# Antibody substitutions against the endodeoxyribonuclease RusA

Our target was the crossover junction endodeoxyribonuclease RusA from unclassified Caudoviricetes.

Target sequence: MKTYEFTLPWPPTSNHFHQPVVMRKGRKVYARNVTSKDVKKYQKEVKRIMDELGLSGEMISQDVVVSITMHPKTNHKFDRSNFLKAYEDALVKCGFFEDDHWIDYGYIRKGEKVAGGKLVIKVEVK

Starting antibody Fv, each chain numbered sequentially: VH: QVQLVQSGAEVKKPGSSVKVSCKASGGNFLDYAYIWVRQAPGQGLEWMGRIEPDDGETNYAQKFQGRVTITADKSTTTAYMELSSLRSEDTAVYYCARQPIRNFLGGFEDWGQGTLVTVSS VL: DIQMTQSPSTLSASVGDRVTITCRASQSIHKLLAWYQQKPGKAPKLLIYKASNLQSGVPSRFSGSGSGTEFTLTISSLQPDDFATYYCQQLYSTPYTFGQGTKLEIK

Predicted structure:
């Protein structure tokens, strides 16, 4: 049985995540959702961190138990929608996981707020 | 024994607001998220939003954003849901429920008895 | 939003029958699915969490399975107390949506 523990940055979320963007000459403009640029930036940072830990390319294909302690940003509300998908996709993209369909979550819990926010992630290979 | 006891039924006119209370006993109030779910007559369950009383963080379903306010009072161990600009479509039984914040993966273990809110002209 | 679709909408069965109710998610939710039982005039009751874990106090004739997008609730030998409406709920992403329900009726 092998266990990993690492910390990732807070995934991209937006106060305007579900708001439509209407871009018309002389008309009202809504705020945009989280862009593909923000997601790609996050994936690059996750890859940098996982490369530094020597964990990129593990290509874990077995069932795993993943547990998360969330440390939200200080003095800011955060949107809980889709943040699981963002970090999961980043770990698949960097080659830590082969695919995210093997994830069985152990716990997801809230820790103390910290500057910038973070996810403390524990992975147990079954 | 955990209990979630809700305020009594209400009859409201369109355009008004309603505030439903959910008094919690048993367990530590700050160890749970409090959730509001409604059910229109003959219909299914609809998740409205939640609050974490320890820091007041809320999440609302987009459908209710701007009309719903969920609050918690630590001193009385009571959660509240206020829905404004009421319409006849808001006629429903409103439930509070809770789940432990140490593990958000469990379902909603404890439920209040429900509060019927009727909106009619 | 993640759509949860249950089938069938209504199921007629007799005491002693084995029944299966299905729930489909519009995207993968891993095993982050709960099942509830609701009787008329009562609040829902949690039966199963994380797709297959039986809530304390729930009879062992209830079981759940599935991962990803397809899930089942099974009652191995139907009892009179089991005639109710059943709901699935995803807990992967807010809003934590419910299926539309499956009404289990006595034949």

All the structures and binding effects here were computed, and none were measured.

## Heavy N59V, heavy L105F and light L32H

Our first candidate was predicted to bind far more weakly than the starting design. Heavy N59 had rested against target R80, heavy L105 against target Y105, Y107 and I108, and light L32 against target Y105. No reliable pose emerged, so we could not single out a cause.

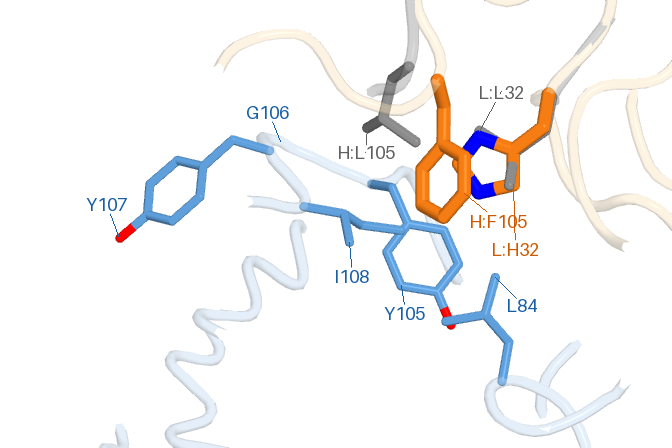
Heavy L105F and light L32H on the earlier pose near target Y105, Y107 and I108, with old side chains gray, new ones orange and target residues blue. Dashes in these pictures mark polar contacts in a single prediction; the text follows the consensus of the predictions, so the two can differ.

## Heavy E57L, light L32F and light Y92F

Predicted binding was again far weaker, and the pose was uncertain. Heavy E57 had lain against target K77. Light Y92 had contacted target L84, K85 and E88, hydrogen bonding to E88. Phenylalanine lacks tyrosine's hydroxyl, though either accompanying substitution could also have mattered.

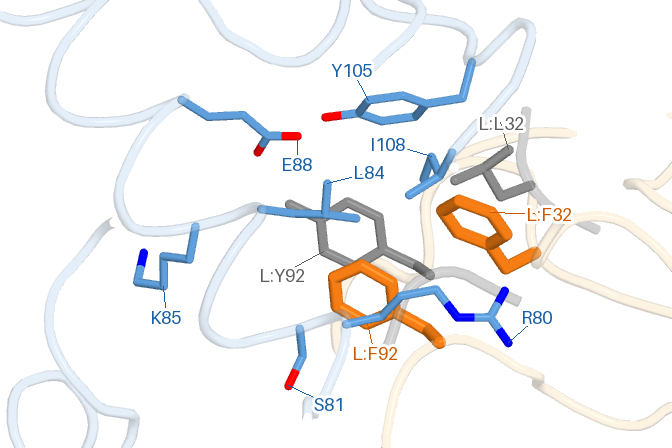
Light Y92F and L32F near target L84, K85, E88 and Y105.

## Heavy L105Y

This substitution alone was expected to hurt greatly. Leucine had fitted against target Y105, Y107 and I108, while tyrosine gave no dependable pose. Perhaps this CDR-H3 site had too little room for a ring.

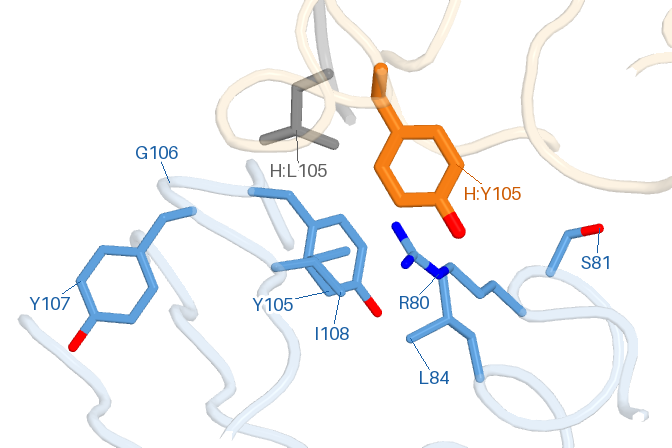
Heavy L105Y near target Y105, Y107 and I108.

## Heavy G106I and light T94Q

This pair was predicted to strengthen binding and became the current lead. Light T94 had only grazed target R80 and S81, whereas the longer glutamine settled against R80. Heavy 106 made no consistent target contact before or after. Heavy N103 gained a hydrogen bond to the target I108 backbone, while heavy D54 lost its salt bridge to target K110. Either substitution could have supplied the benefit.

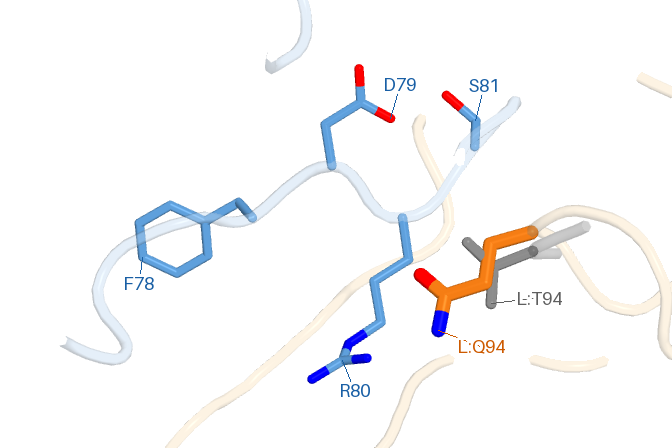
Light T94Q beside target R80 and S81.

## Heavy N59M, heavy I101D and light H30T

Together these were predicted to be strongly deleterious, leaving no trustworthy pose. Heavy N59 had hydrogen bonded to the target F78 backbone, and heavy I101 had only skimmed the target. Light H30 had hydrogen bonded to target E88 and touched D100, I103 and Y105, a spread that threonine might have been too short to cover.

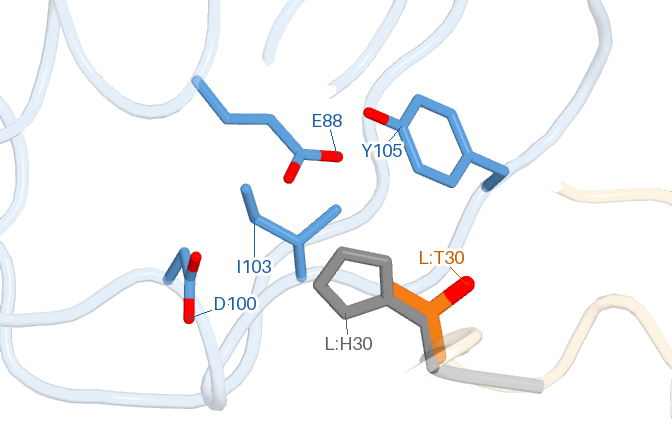
Light H30T on the earlier pose, near target E88, D100, I103 and Y105.

## Heavy N103V

Here predicted binding was weaker. The asparagine had hydrogen bonded to the backbone of target G106 and I108 and leaned on Y107, but the nonpolar valine merely brushed I108. Neighboring heavy F104 also lost its backbone bond to target I108 and its contacts with R109 and K110. This suggested that the amide helped hold CDR-H3 along the target strand.

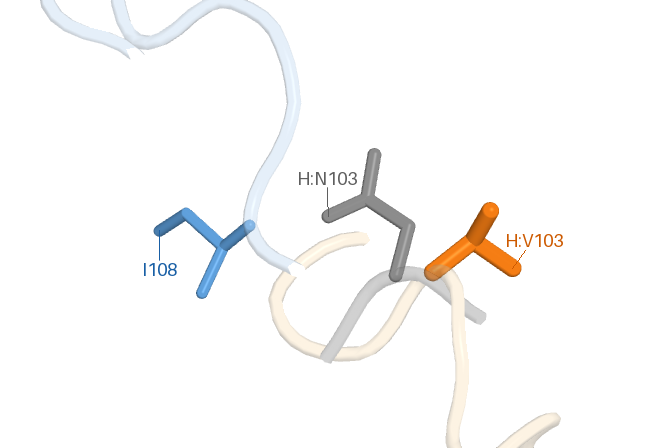
Heavy N103V near target I108, with the old binder laid onto the new pose.

## Heavy R102K

This candidate was predicted to bind more tightly, and we carried it forward. Both positively charged side chains made only glancing contact around target I108 and R109. The gains came in CDR-H2, where heavy D54 recovered its salt bridge to target K110, heavy E52 pressed against K110, and heavy D55 met target K113. The effect therefore seemed indirect.

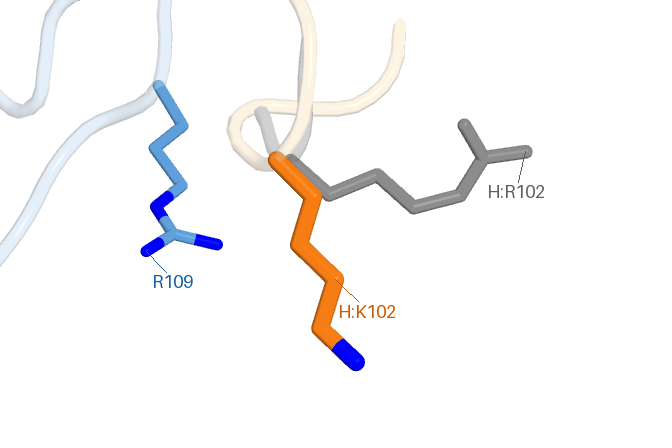
Heavy R102K beside target R109.

## Light L32Y

Tyrosine here was predicted to weaken binding sharply. Leucine's contact with target Y105 gave way to an unresolved pose. Histidine and phenylalanine had fared similarly in combinations, so this CDR-L1 position probably accommodated rings poorly.

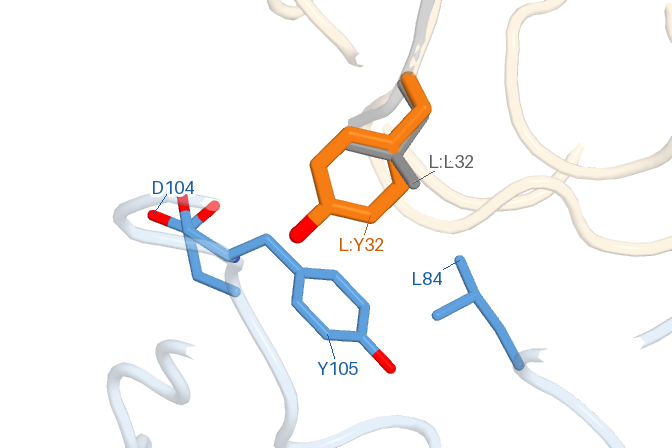
Light L32Y on the earlier pose, near target L84, D104 and Y105.

## Heavy F104R and light K31G

These two were expected to hurt. Heavy F104 had lain against target M70, I108, R109 and K110. Arginine kept only the M70 contact and the backbone bond to I108, and heavy I101 lost its backbone bond to target K110. Positive charge may have been unwelcome in this basic region, although light 31 also lost a faint contact with target D104.

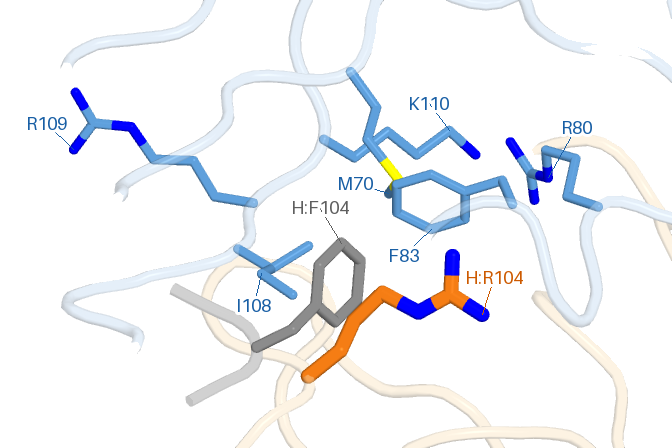
Heavy F104R among target M70, R80, I108, R109 and K110.

## Heavy N103S

The serine candidate was predicted to bind much more weakly. It lost asparagine's contact with target Y107 and hydrogen bond to the I108 backbone. Heavy D54 and I101 also lost their bonds to target K110. Polarity alone apparently did not suffice without the amide's reach and geometry.

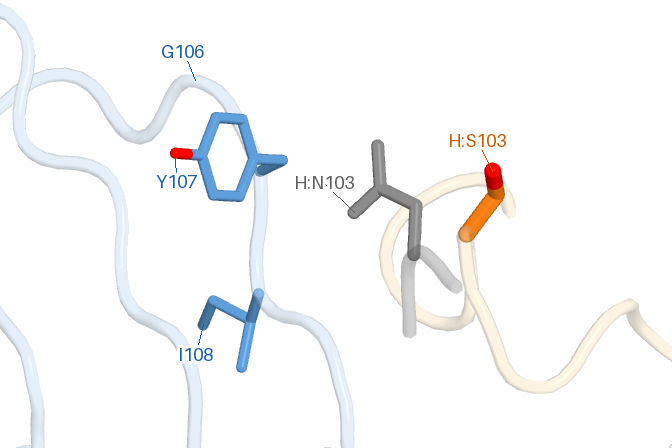
Heavy N103S near target G106, Y107 and I108.

## Heavy N59T, heavy N103G and light L32F

Predicted binding fell far below that of the current lead, with no credible pose. Heavy 59 and 103 gave up amides that had bonded to the target backbone at F78 and I108, and light 32 again received a ring. Any of these could have contributed.

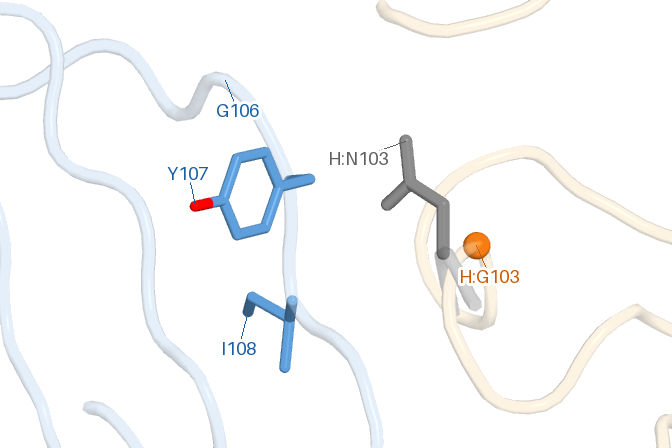
Heavy N103G on the earlier pose, near target G106, Y107 and I108.

## Heavy D55E and heavy N103V

This combination was predicted to be deleterious. Heavy D55 had formed salt bridges with target K110 and K113, but in a shifted pose the longer glutamate kept only K113. Valine made no lasting contact, and heavy D54 and I101 lost their bonds to target K110, despite new light-chain contacts. Since N103V was already unfavorable alone, the role of D55E remained unclear.

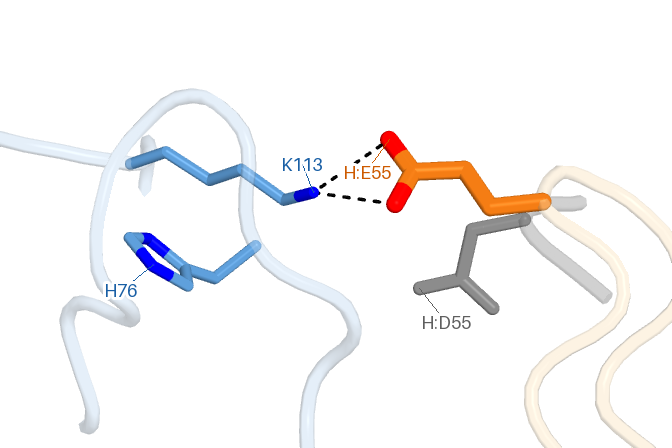
Heavy D55E near target H76 and K113, with the old binder laid onto the new pose.

## Heavy T58S, heavy F104L and heavy L105E

These three were predicted to be beneficial, and the candidate became the current lead. Heavy 58 still hydrogen bonded to target K77, now through its backbone. The smaller heavy L104 gave up target M70, R109 and K110 but kept its packing and backbone bond with I108. Heavy E105 left target Y105, stayed against Y107 and I108, and hydrogen bonded to the I108 backbone.

Nearby, heavy K102 gained packing and a backbone hydrogen bond with target R109, and light L32 reached target I108, while heavy N103 largely let go. CDR-H3 seemed to have redistributed its hold on the strand, though no single substitution could be credited.

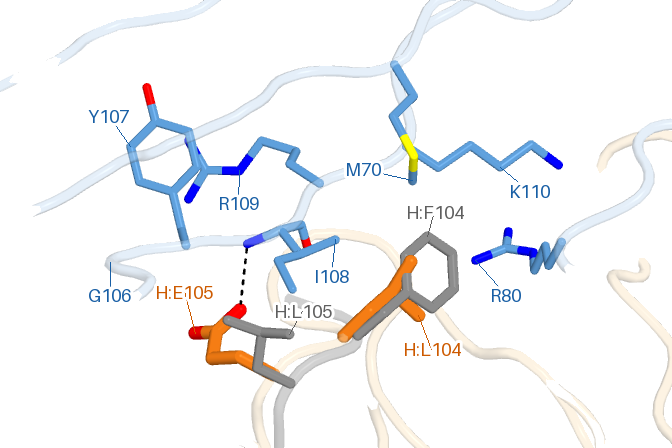
Heavy F104L and L105E near target M70, Y107, I108, R109 and K110.

## Heavy D55S, heavy N59Y and light Y92G

This set was expected to hurt badly. Heavy S55 lost the salt bridges to target K110 and K113, and heavy Y59 traded a hydrogen bond with the target F78 backbone for one with S81. Light G92 scarcely reached target L84, losing K85 and E88 altogether. The new bond apparently could not offset the missing charge and ring.

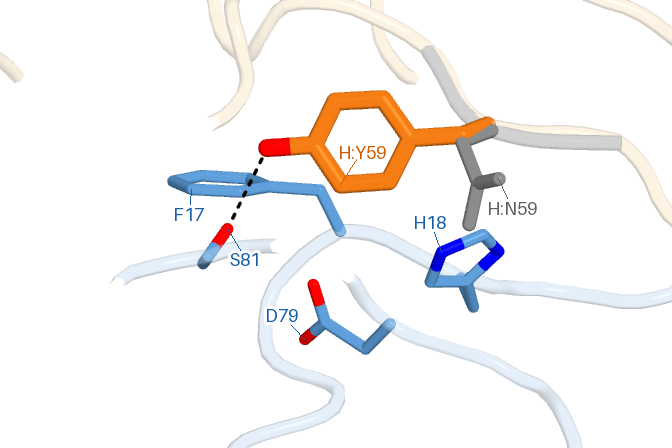
Heavy N59Y near target D79 and S81, with the old binder laid onto the new pose.

## Heavy N103I, light H30K and light Y96D

Binding was predicted to be far weaker, even though light K30 replaced histidine's hydrogen bonds with salt bridges to target E88 and D100. Heavy 103 was marginal before and after, and light 96 had no stable target contact. Elsewhere, heavy D54 and I101 lost their bonds to target K110. New salt bridges thus did not guarantee a better prediction, and the local contacts left the decline unexplained.

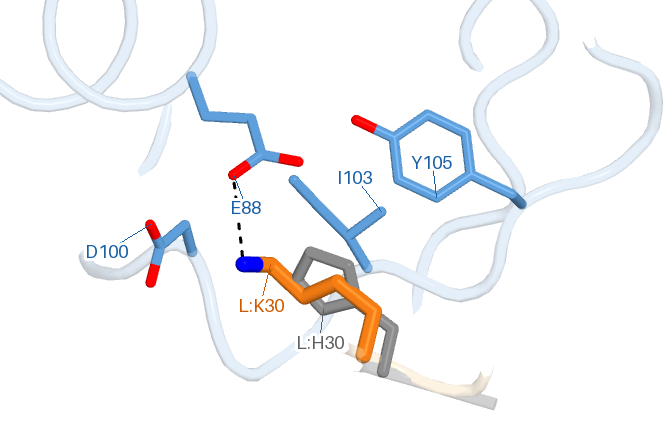
Light H30K among target E88, D100, I103 and Y105.

## Heavy E57T, light H30F and light Y92M

This candidate was predicted to bind far more weakly and had no well-defined pose. Heavy 57 gave up the charge that had paired with target K113. Light 30 and 92 lost the polar groups that had hydrogen bonded to target E88, plausibly leaving that acid without partners.

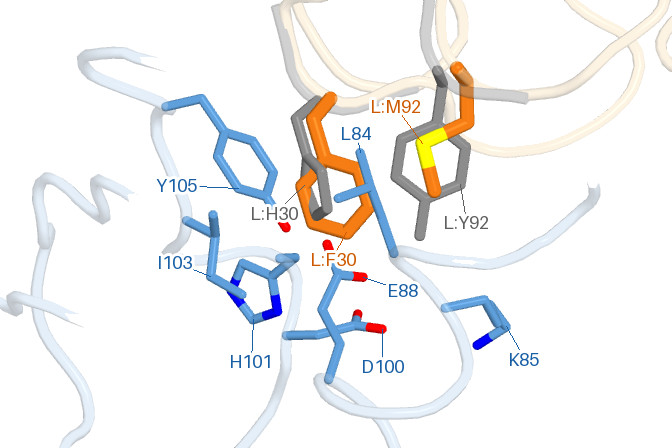
Light H30F and Y92M on the earlier pose, near target K85, E88, D100 and Y105.

## Heavy E52D

Shortening this acid was predicted to be neutral, so the current lead stayed. Aspartate kept the salt bridges to target R80 and K110 but lost the packing against K110. Charge seemed to matter more than length.

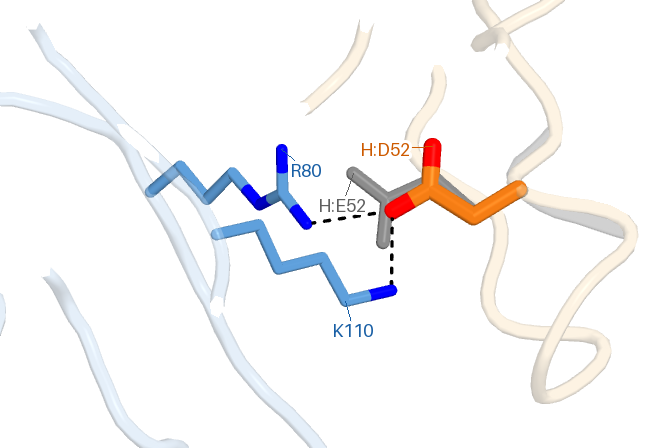
Heavy E52D with target R80 and K110.

## What the predictions favored

The best design carried heavy T58S, R102K, F104L, L105E and G106I with light T94Q. Its modelled interface was confident, and it was predicted to bind far more tightly than the start.

Final sequence: VH: QVQLVQSGAEVKKPGSSVKVSCKASGGNFLDYAYIWVRQAPGQGLEWMGRIEPDDGESNYAQKFQGRVTITADKSTTTAYMELSSLRSEDTAVYYCARQPIKNLEIGFEDWGQGTLVTVSS VL: DIQMTQSPSTLSASVGDRVTITCRASQSIHKLLAWYQQKPGKAPKLLIYKASNLQSGVPSRFSGSGSGTEFTLTISSLQPDDFATYYCQQLYSQPYTFGQGTKLEIK

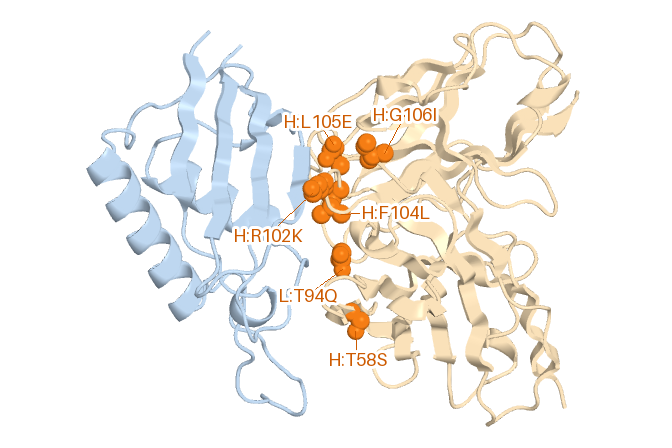
The final complex, with the target pale blue, the binder pale orange and substituted side chains as orange spheres.

Against target R80, K110 and K113, the predictions favored acids at heavy 52, 54, 55 and 57, with either acid tolerated at 52. Along the target strand from Y107 to K110, they favored backbone bonds from heavy I101, K102 and L104, with glutamate at heavy 105 in that combination. Asparagine remained preferred at heavy 103, and at heavy 59 beside target F78.

On the light chain, they favored H30 and Y92, rings able to both pack and hydrogen bond around target E88. Leucine suited light 32 against target Y105 and I108, while light S93 and Q94 offered polar contacts to target R80 through N82.

The predictions argued against rings at light 32 or heavy 105, small or nonpolar replacements at heavy 103, and combinations that removed CDR-H2 acids or the partners of target E88.